Interviewer: The target is CBCO1 protein from Archelosauria.

Target sequence: KLEEFLNFRQVKTSLKEAVLLDYYGSGFWWAKERDFTHLQLSGFMAVLNFVLENISTKHMTLEDNIKELGRAMAGIGESHSEKSGGLDFFSVDQAKAIISYLKSSLFQHYKLYEYLFHSPREELVIGIDVSNLYE

Starting minibinder: MTKEEIARAILRVFLYARNLEELYSGLYNIVKEADDDDDDDDKEYILQSIAILFIASGEGEEFLEEFIKLLKEN

Designer: All the structures and outcomes here are model predictions, untested by experiment.

Interviewer: What does p.Leu15His + p.Ile52Met do to the starting binder?

Designer: Binder Leu15 lies against target Asp22 and His109, with a backbone hydrogen bond to the latter, while Ile52 meets target Phe8, Val11, Leu15 and Tyr115. The mutant ranks far lower and has no reliable pose. Either a polar ring or a more flexible chain could spoil this packing.

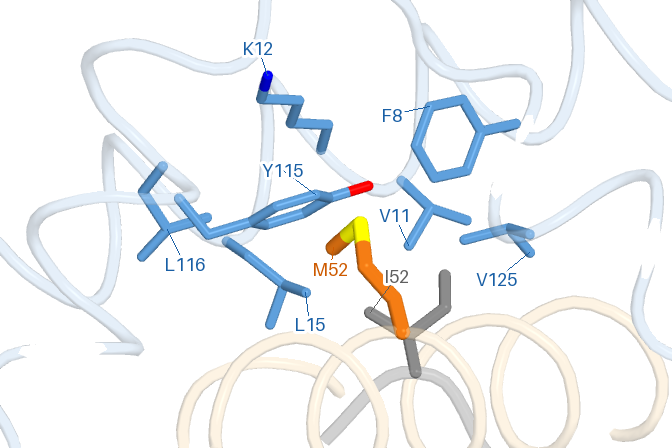
The p.Ile52Met change near target Phe8, Val11, Leu15 and Tyr115, with the old side chain gray, the new one orange and target residues blue. Throughout, dashed lines are the polar contacts of just the one model drawn; the text counts only contacts that most of the models share.

Interviewer: And p.Leu11Val + p.Glu44Lys?

Designer: Leu11, in the binder's first helix, touches target Ala18, Val19 and Leu112; Glu44, in the third, has no stable partner. Predicted affinity increases, and this mutant becomes the reference. Val11 keeps Ala18 and Val19, and Lys44 reaches target Tyr134, though binder Leu47 loses target Val130. A snugger fit or the added contact could be responsible.

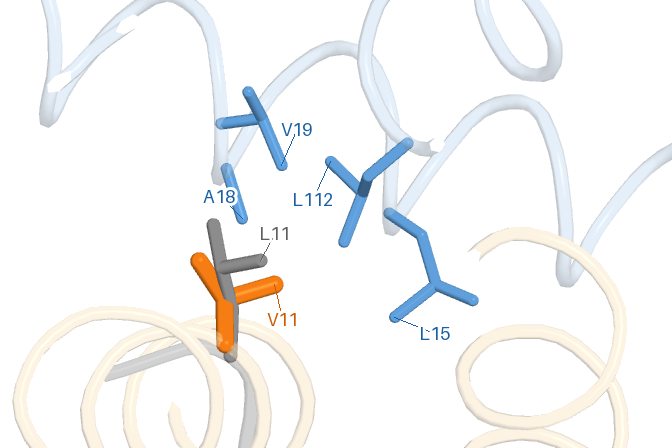
The p.Leu11Val change beside target Ala18, Val19 and Leu112.

Interviewer: What about p.Val11Glu + p.Tyr45Ser?

Designer: Binder Val11 rests on target Ala18 and Val19, and binder Tyr45 covers the target's own Val11. There is a large predicted loss, with no dependable placement. Putting a charge against nonpolar side chains and removing an aromatic cover are both plausible costs.

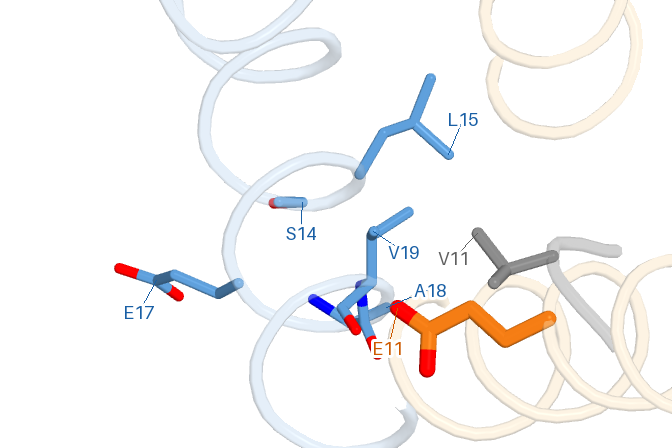
The p.Val11Glu change, overlaid on the earlier pose, near target Ala18 and Val19.

Interviewer: How does p.Lys44Phe + p.Leu53Tyr fare?

Designer: Lys44 leans on target Tyr134, and Leu53 on target Leu15. The mutant is far inferior by the score, and its docking is uncertain. Tyrosine may be too bulky and polar for the leucine's place, although Phe44 could contribute too.

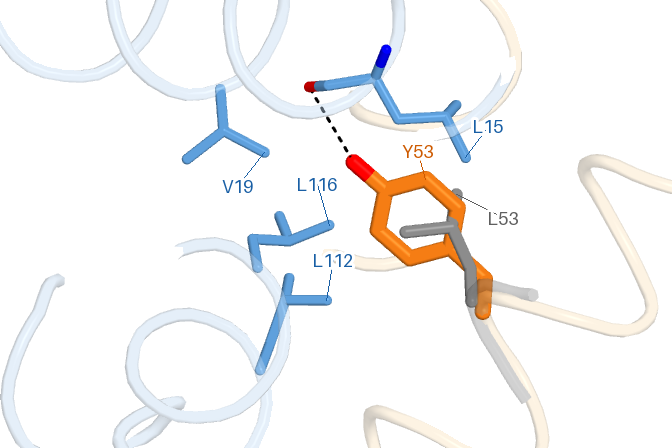
The p.Leu53Tyr change among target Leu15, Val19, Leu112 and Leu116.

Interviewer: Take p.Tyr45Ile + p.Ala51Leu + p.Ala56Leu.

Designer: On the binder's third helix, Tyr45 touches target Val11, Ala51 has no regular contact, and Ala56 sits against target Leu112 and Tyr115. Predicted affinity decreases sharply, and no trustworthy pose emerges. Enlarging the alanines may push the helix away, but the lost tyrosine ring is another candidate.

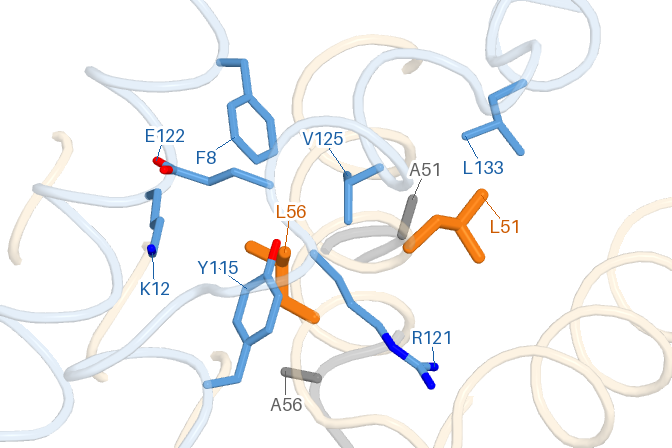
The p.Ala56Leu and p.Ala51Leu changes, overlaid on the earlier pose, near target Phe8, Tyr115 and Val125.

Interviewer: What happens with p.Arg8Val + p.Tyr16Thr + p.Ser49Met?

Designer: Binder Arg8 touches target Leu21, Tyr16 hydrogen-bonds to target Asp22 and Ser26, and Ser49 meets target Leu15. This one ranks lower. Val8 contacts Ala18 instead and Met49 adds target Val11, but Thr16 has no lasting partner. Binder Ala7 also loses target Ser14, and binder Leu15 loses Asp22. Threonine is probably too short to keep those hydrogen bonds, which may loosen the first helix.

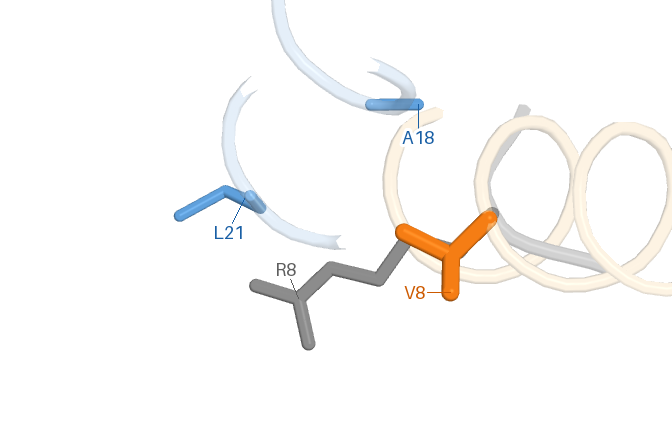
The p.Arg8Val change beside target Ala18 and Leu21.

Interviewer: And p.Phe14Ile + p.Leu47Arg?

Designer: Binder Phe14 only grazes target His109, while Leu47 lies on target Leu133 and Tyr134. The predicted loss is large, leaving the binding mode unresolved. Arginine may suit that hydrophobic patch poorly, or the phenylalanine may help support the binder's fold.

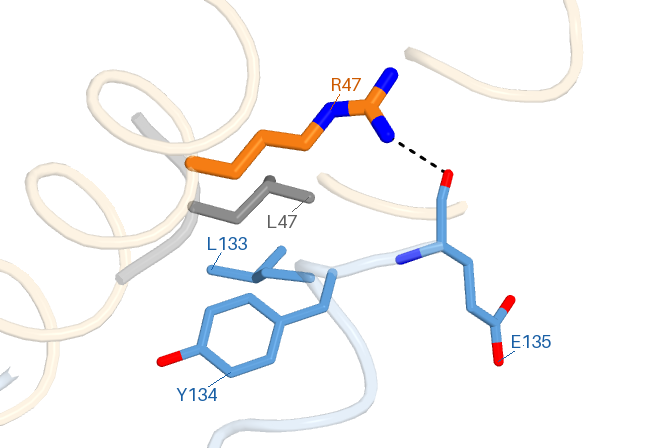
The p.Leu47Arg change near target Leu133, Tyr134 and Glu135.

Interviewer: What comes of p.Ile55Ser + p.Ala56Arg?

Designer: Binder Ile55 contacts target Val125 and Ile128, and Ala56 nestles against target Leu112 and Tyr115. By the score the mutant is much inferior, with no convincing pose. Serine gives up nonpolar surface, and arginine brings bulk and charge to what looks like a tight spot; either could hurt.

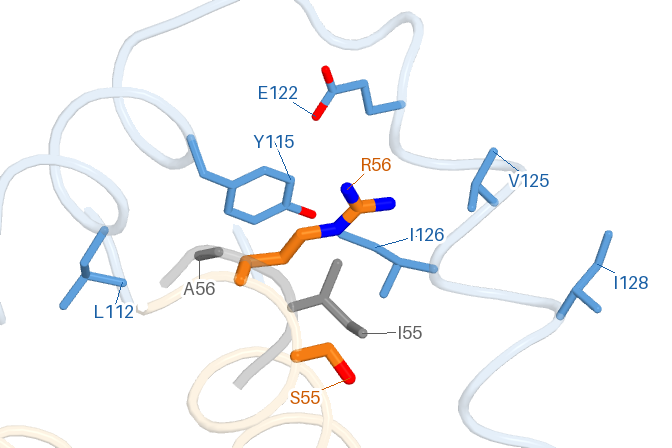
The p.Ala56Arg and p.Ile55Ser changes near target Leu112, Tyr115, Val125 and Ile128.

Interviewer: How about p.Phe14Glu + p.Ser49Val?

Designer: Phe14 brushes target His109, and Ser49 touches target Leu15. The mutant ranks far below the reference. Yet Glu14 still brushes His109, and Val49 keeps Leu15 while adding target Val11, so the contacts don't explain the drop.

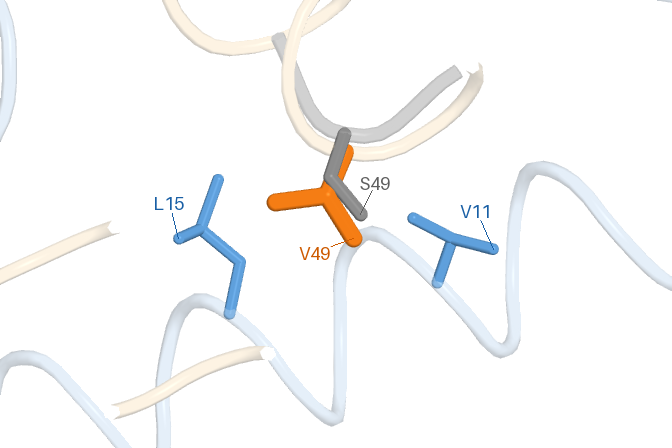
The p.Ser49Val change beside target Val11 and Leu15.

Interviewer: What does p.Val11Leu + p.Leu15Trp give?

Designer: Binder Val11 meets target Ala18 and Val19, and binder Leu15 fits against target Asp22 and His109. Predicted affinity decreases steeply, and the complex is no longer well defined. Leu11 was accommodated in the starting design, so tryptophan is the likelier cause. Like histidine earlier, a rigid ring may not fit where leucine does.

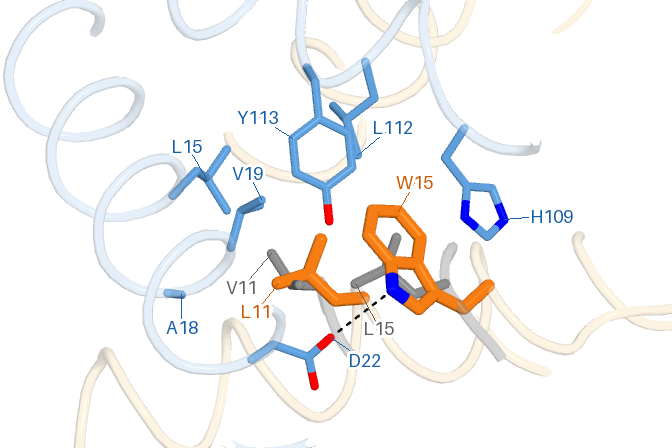
The p.Leu15Trp and p.Val11Leu changes near target Ala18, Val19, Asp22 and His109.

Interviewer: Consider p.Phe14Gly + p.Ile55Val + p.Lys72Leu.

Designer: Binder Phe14 and Lys72 make only glancing contact, with target His109 and Asn132 respectively, while Ile55 rests on target Val125 and Ile128. The result is a heavy predicted loss without a credible pose. Glycine could destabilize the first helix, and valine offers the target less surface, but their effects can't be separated.

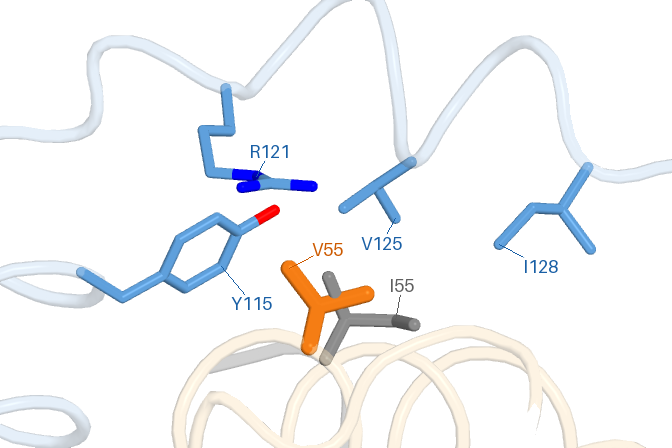
The p.Ile55Val change near target Tyr115, Val125 and Ile128.

Interviewer: And p.Tyr16His + p.Ile55Tyr?

Designer: Tyr16 hydrogen-bonds to target Asp22 and Ser26, and Ile55 touches target Val125 and Ile128. The mutant is superior by the score and takes over as the reference. His16 keeps the bond to Asp22, Tyr55 extends its contacts to target Tyr115 and Leu124, and binder Leu15 gains target Val19. The larger ring at 55 plausibly fills that surface better, though histidine may share the credit.

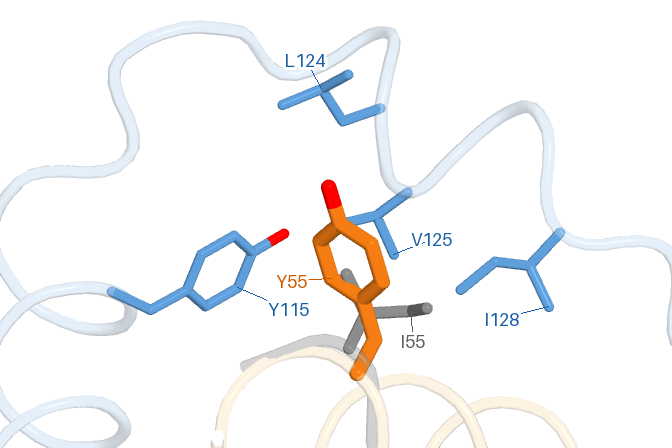
The p.Ile55Tyr change among target Tyr115, Leu124, Val125 and Ile128.

Interviewer: What about p.Tyr45Ser + p.Ala51Ile + p.Tyr55Phe?

Designer: Binder Tyr45 covers target Val11 and hydrogen-bonds to Ser14. Ala51 skims target Ile128 and Val130, and Tyr55 spans target Tyr115, Leu124, Val125 and Ile128. The mutant ranks much lower and cannot be placed reliably. Replacing Tyr45 and enlarging Ala51 both featured in earlier losses, so the missing hydroxyl at 55 need not be the cause.

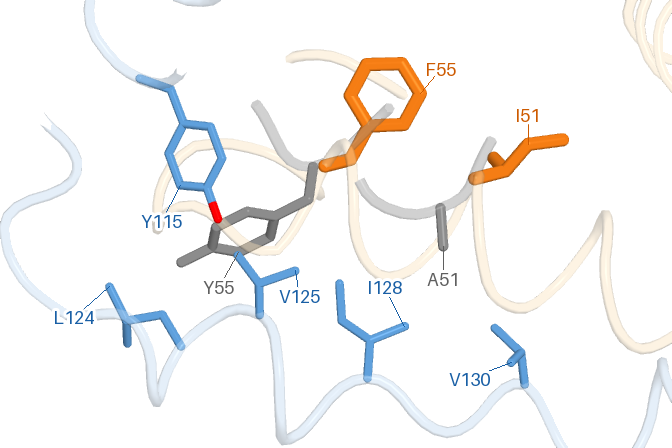
The p.Tyr55Phe and p.Ala51Ile changes, overlaid on the earlier pose, near target Tyr115, Ile128 and Val130.

Interviewer: How does p.Ala51Val + p.Ile52Arg turn out?

Designer: Ala51 lightly touches target Ile128 and Val130, and Ile52 sits among target Phe8, Val11 and Leu15. Predicted affinity decreases greatly. Val51 meets Val130. Arg52 keeps Leu15 and hydrogen-bonds to target Tyr115, but trades Phe8 and Val11 for target Lys12, a like charge. Binder Gln48 also loses its hydrogen bond to target Asn7. The new bond probably cannot repay the lost hydrophobic fit.

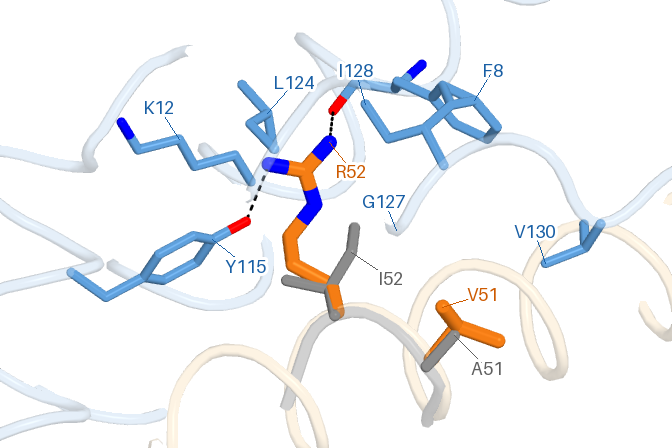
The p.Ile52Arg and p.Ala51Val changes near target Phe8, Lys12, Tyr115 and Val130.

Interviewer: And p.Asp40Glu + p.Lys44Leu?

Designer: Binder Lys44 lies against target Tyr134, which Asp40 just reaches. The ranking is essentially unchanged, and the reference stays. Neither new residue holds a contact, while binder His16 gains a hydrogen bond to target Ser26 and Leu47 regains target Val130. The lysine's contact seems dispensable, or these gains offset it.

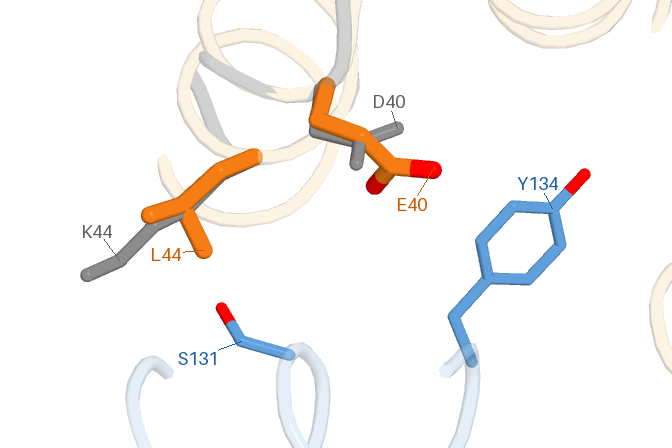
The p.Lys44Leu and p.Asp40Glu changes near target Ser131 and Tyr134.

Interviewer: What of p.Ala9Lys + p.Arg18Asp + p.Phe63Lys?

Designer: These lie in the binder's first helix, a loop and the fourth helix, and none has a steady partner on the target. There is a predicted gain, making this the reference. The new residues stay off the target too, so contacts offer no explanation. An effect on the binder's fold or surface charge is possible.

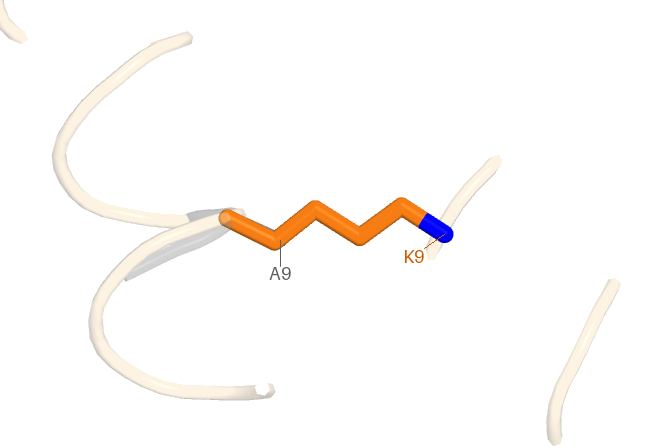
The p.Ala9Lys change, with no target residue close enough to be drawn.

Interviewer: What does p.Leu47Tyr + p.Ala56Val do?

Designer: Leu47 touches target Leu133. Ala56 contacts target Leu112 and Tyr115, and its backbone hydrogen-bonds to that of Leu112. The mutant is inferior by the score. Tyr47 adds target Val130 and Tyr134, and binder Tyr45 gains a bond to target Ser14. Val56 keeps its neighbors but loses the backbone bond. Also gone are the hydrogen bonds from binder Leu15 to His109 and Gln48 to Asn7, and binder Phe14's contact with Leu112. Extra bulk at either position may shift the whole binder.

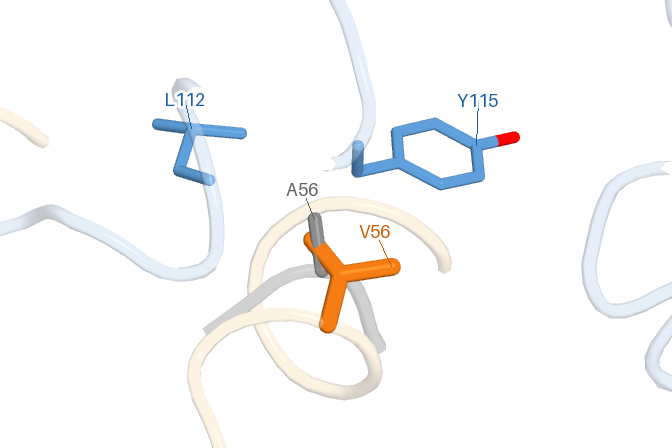
The p.Ala56Val change against target Leu112 and Tyr115.

Interviewer: And p.Phe14His + p.Ala56Arg?

Designer: Both old residues touch target Leu112, and Ala56 also has Tyr115 and its backbone bond. The predicted loss is large. His14 merely grazes target His109, and Arg56 keeps the backbone bond and Tyr115 but no longer packs against Leu112. Binder Leu15 loses Val19 and its bond to His109, Tyr55 loses Tyr115, and binder Glu4 nears the like-charged target Glu17. Binder Tyr45 gains target Ser14 and Ile52 gains Tyr115, apparently too little to offset the poorer fit around Leu112.

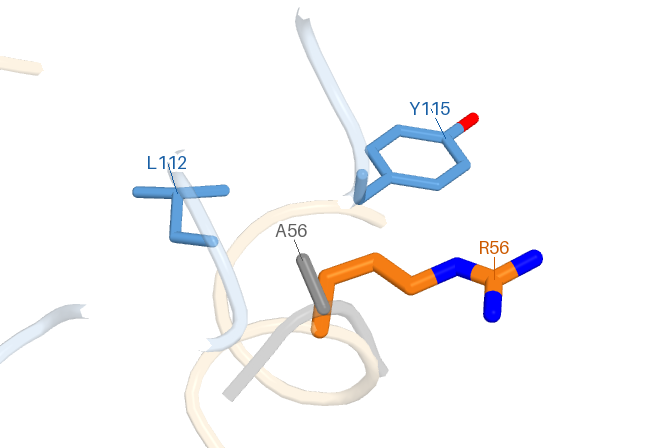
The p.Ala56Arg change against target Leu112 and Tyr115.

Interviewer: Which design is best overall?

Designer: The reference carrying p.Ala9Lys + p.Leu11Val + p.Tyr16His + p.Arg18Asp + p.Glu44Lys + p.Ile55Tyr + p.Phe63Lys. It ranks far higher than the start, and its interface is predicted with confidence.

Final sequence: MTKEEIARKIVRVFLHADNLEELYSGLYNIVKEADDDDDDDDKKYILQSIAILFYASGEGEEKLEEFIKLLKEN

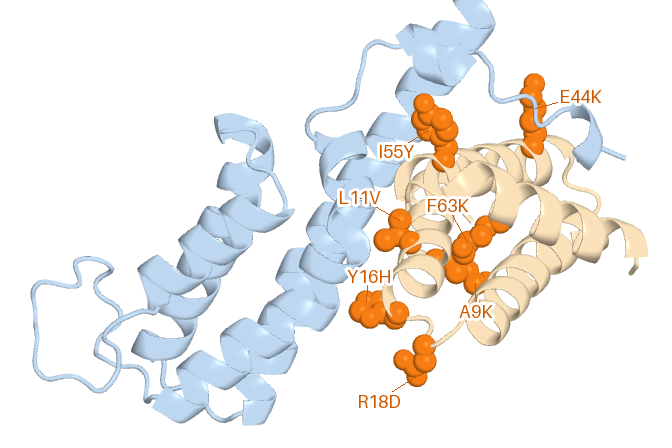
The whole final complex, with the target pale blue, the binder pale orange and side chains that differ from the start as orange spheres.

Interviewer: What does this target want from a binder?

Designer: The predictions favor close hydrophobic packing by the binder's first and third helices. On the first, that means a compact nonpolar residue at 11 against target Ala18 and Val19, phenylalanine at 14 by Leu112, and leucine at 15, whose backbone bonds to His109. Position 16 suits a side chain that can hydrogen-bond to target Asp22, such as histidine.

On the third, they favor Tyr45 over target Val11, Leu47 on target Leu133, and Gln48 bonding to target Asn7. Binder Ile52 and Leu53 cover the patch formed by target Phe8, Val11, Leu15 and Leu112. Position 55 has room for tyrosine against target Tyr115 and Ile128, whereas 51 and 56 appear best left as alanine, with 56 close enough for its backbone bond to Leu112.

They disfavor charges in the nonpolar contacts, extra bulk at 15, 53 or 56, and replacing Phe14 or Tyr45. Added contacts alone do not ensure a predicted gain. Since every mutant combines changes, these preferences for single positions remain inferences.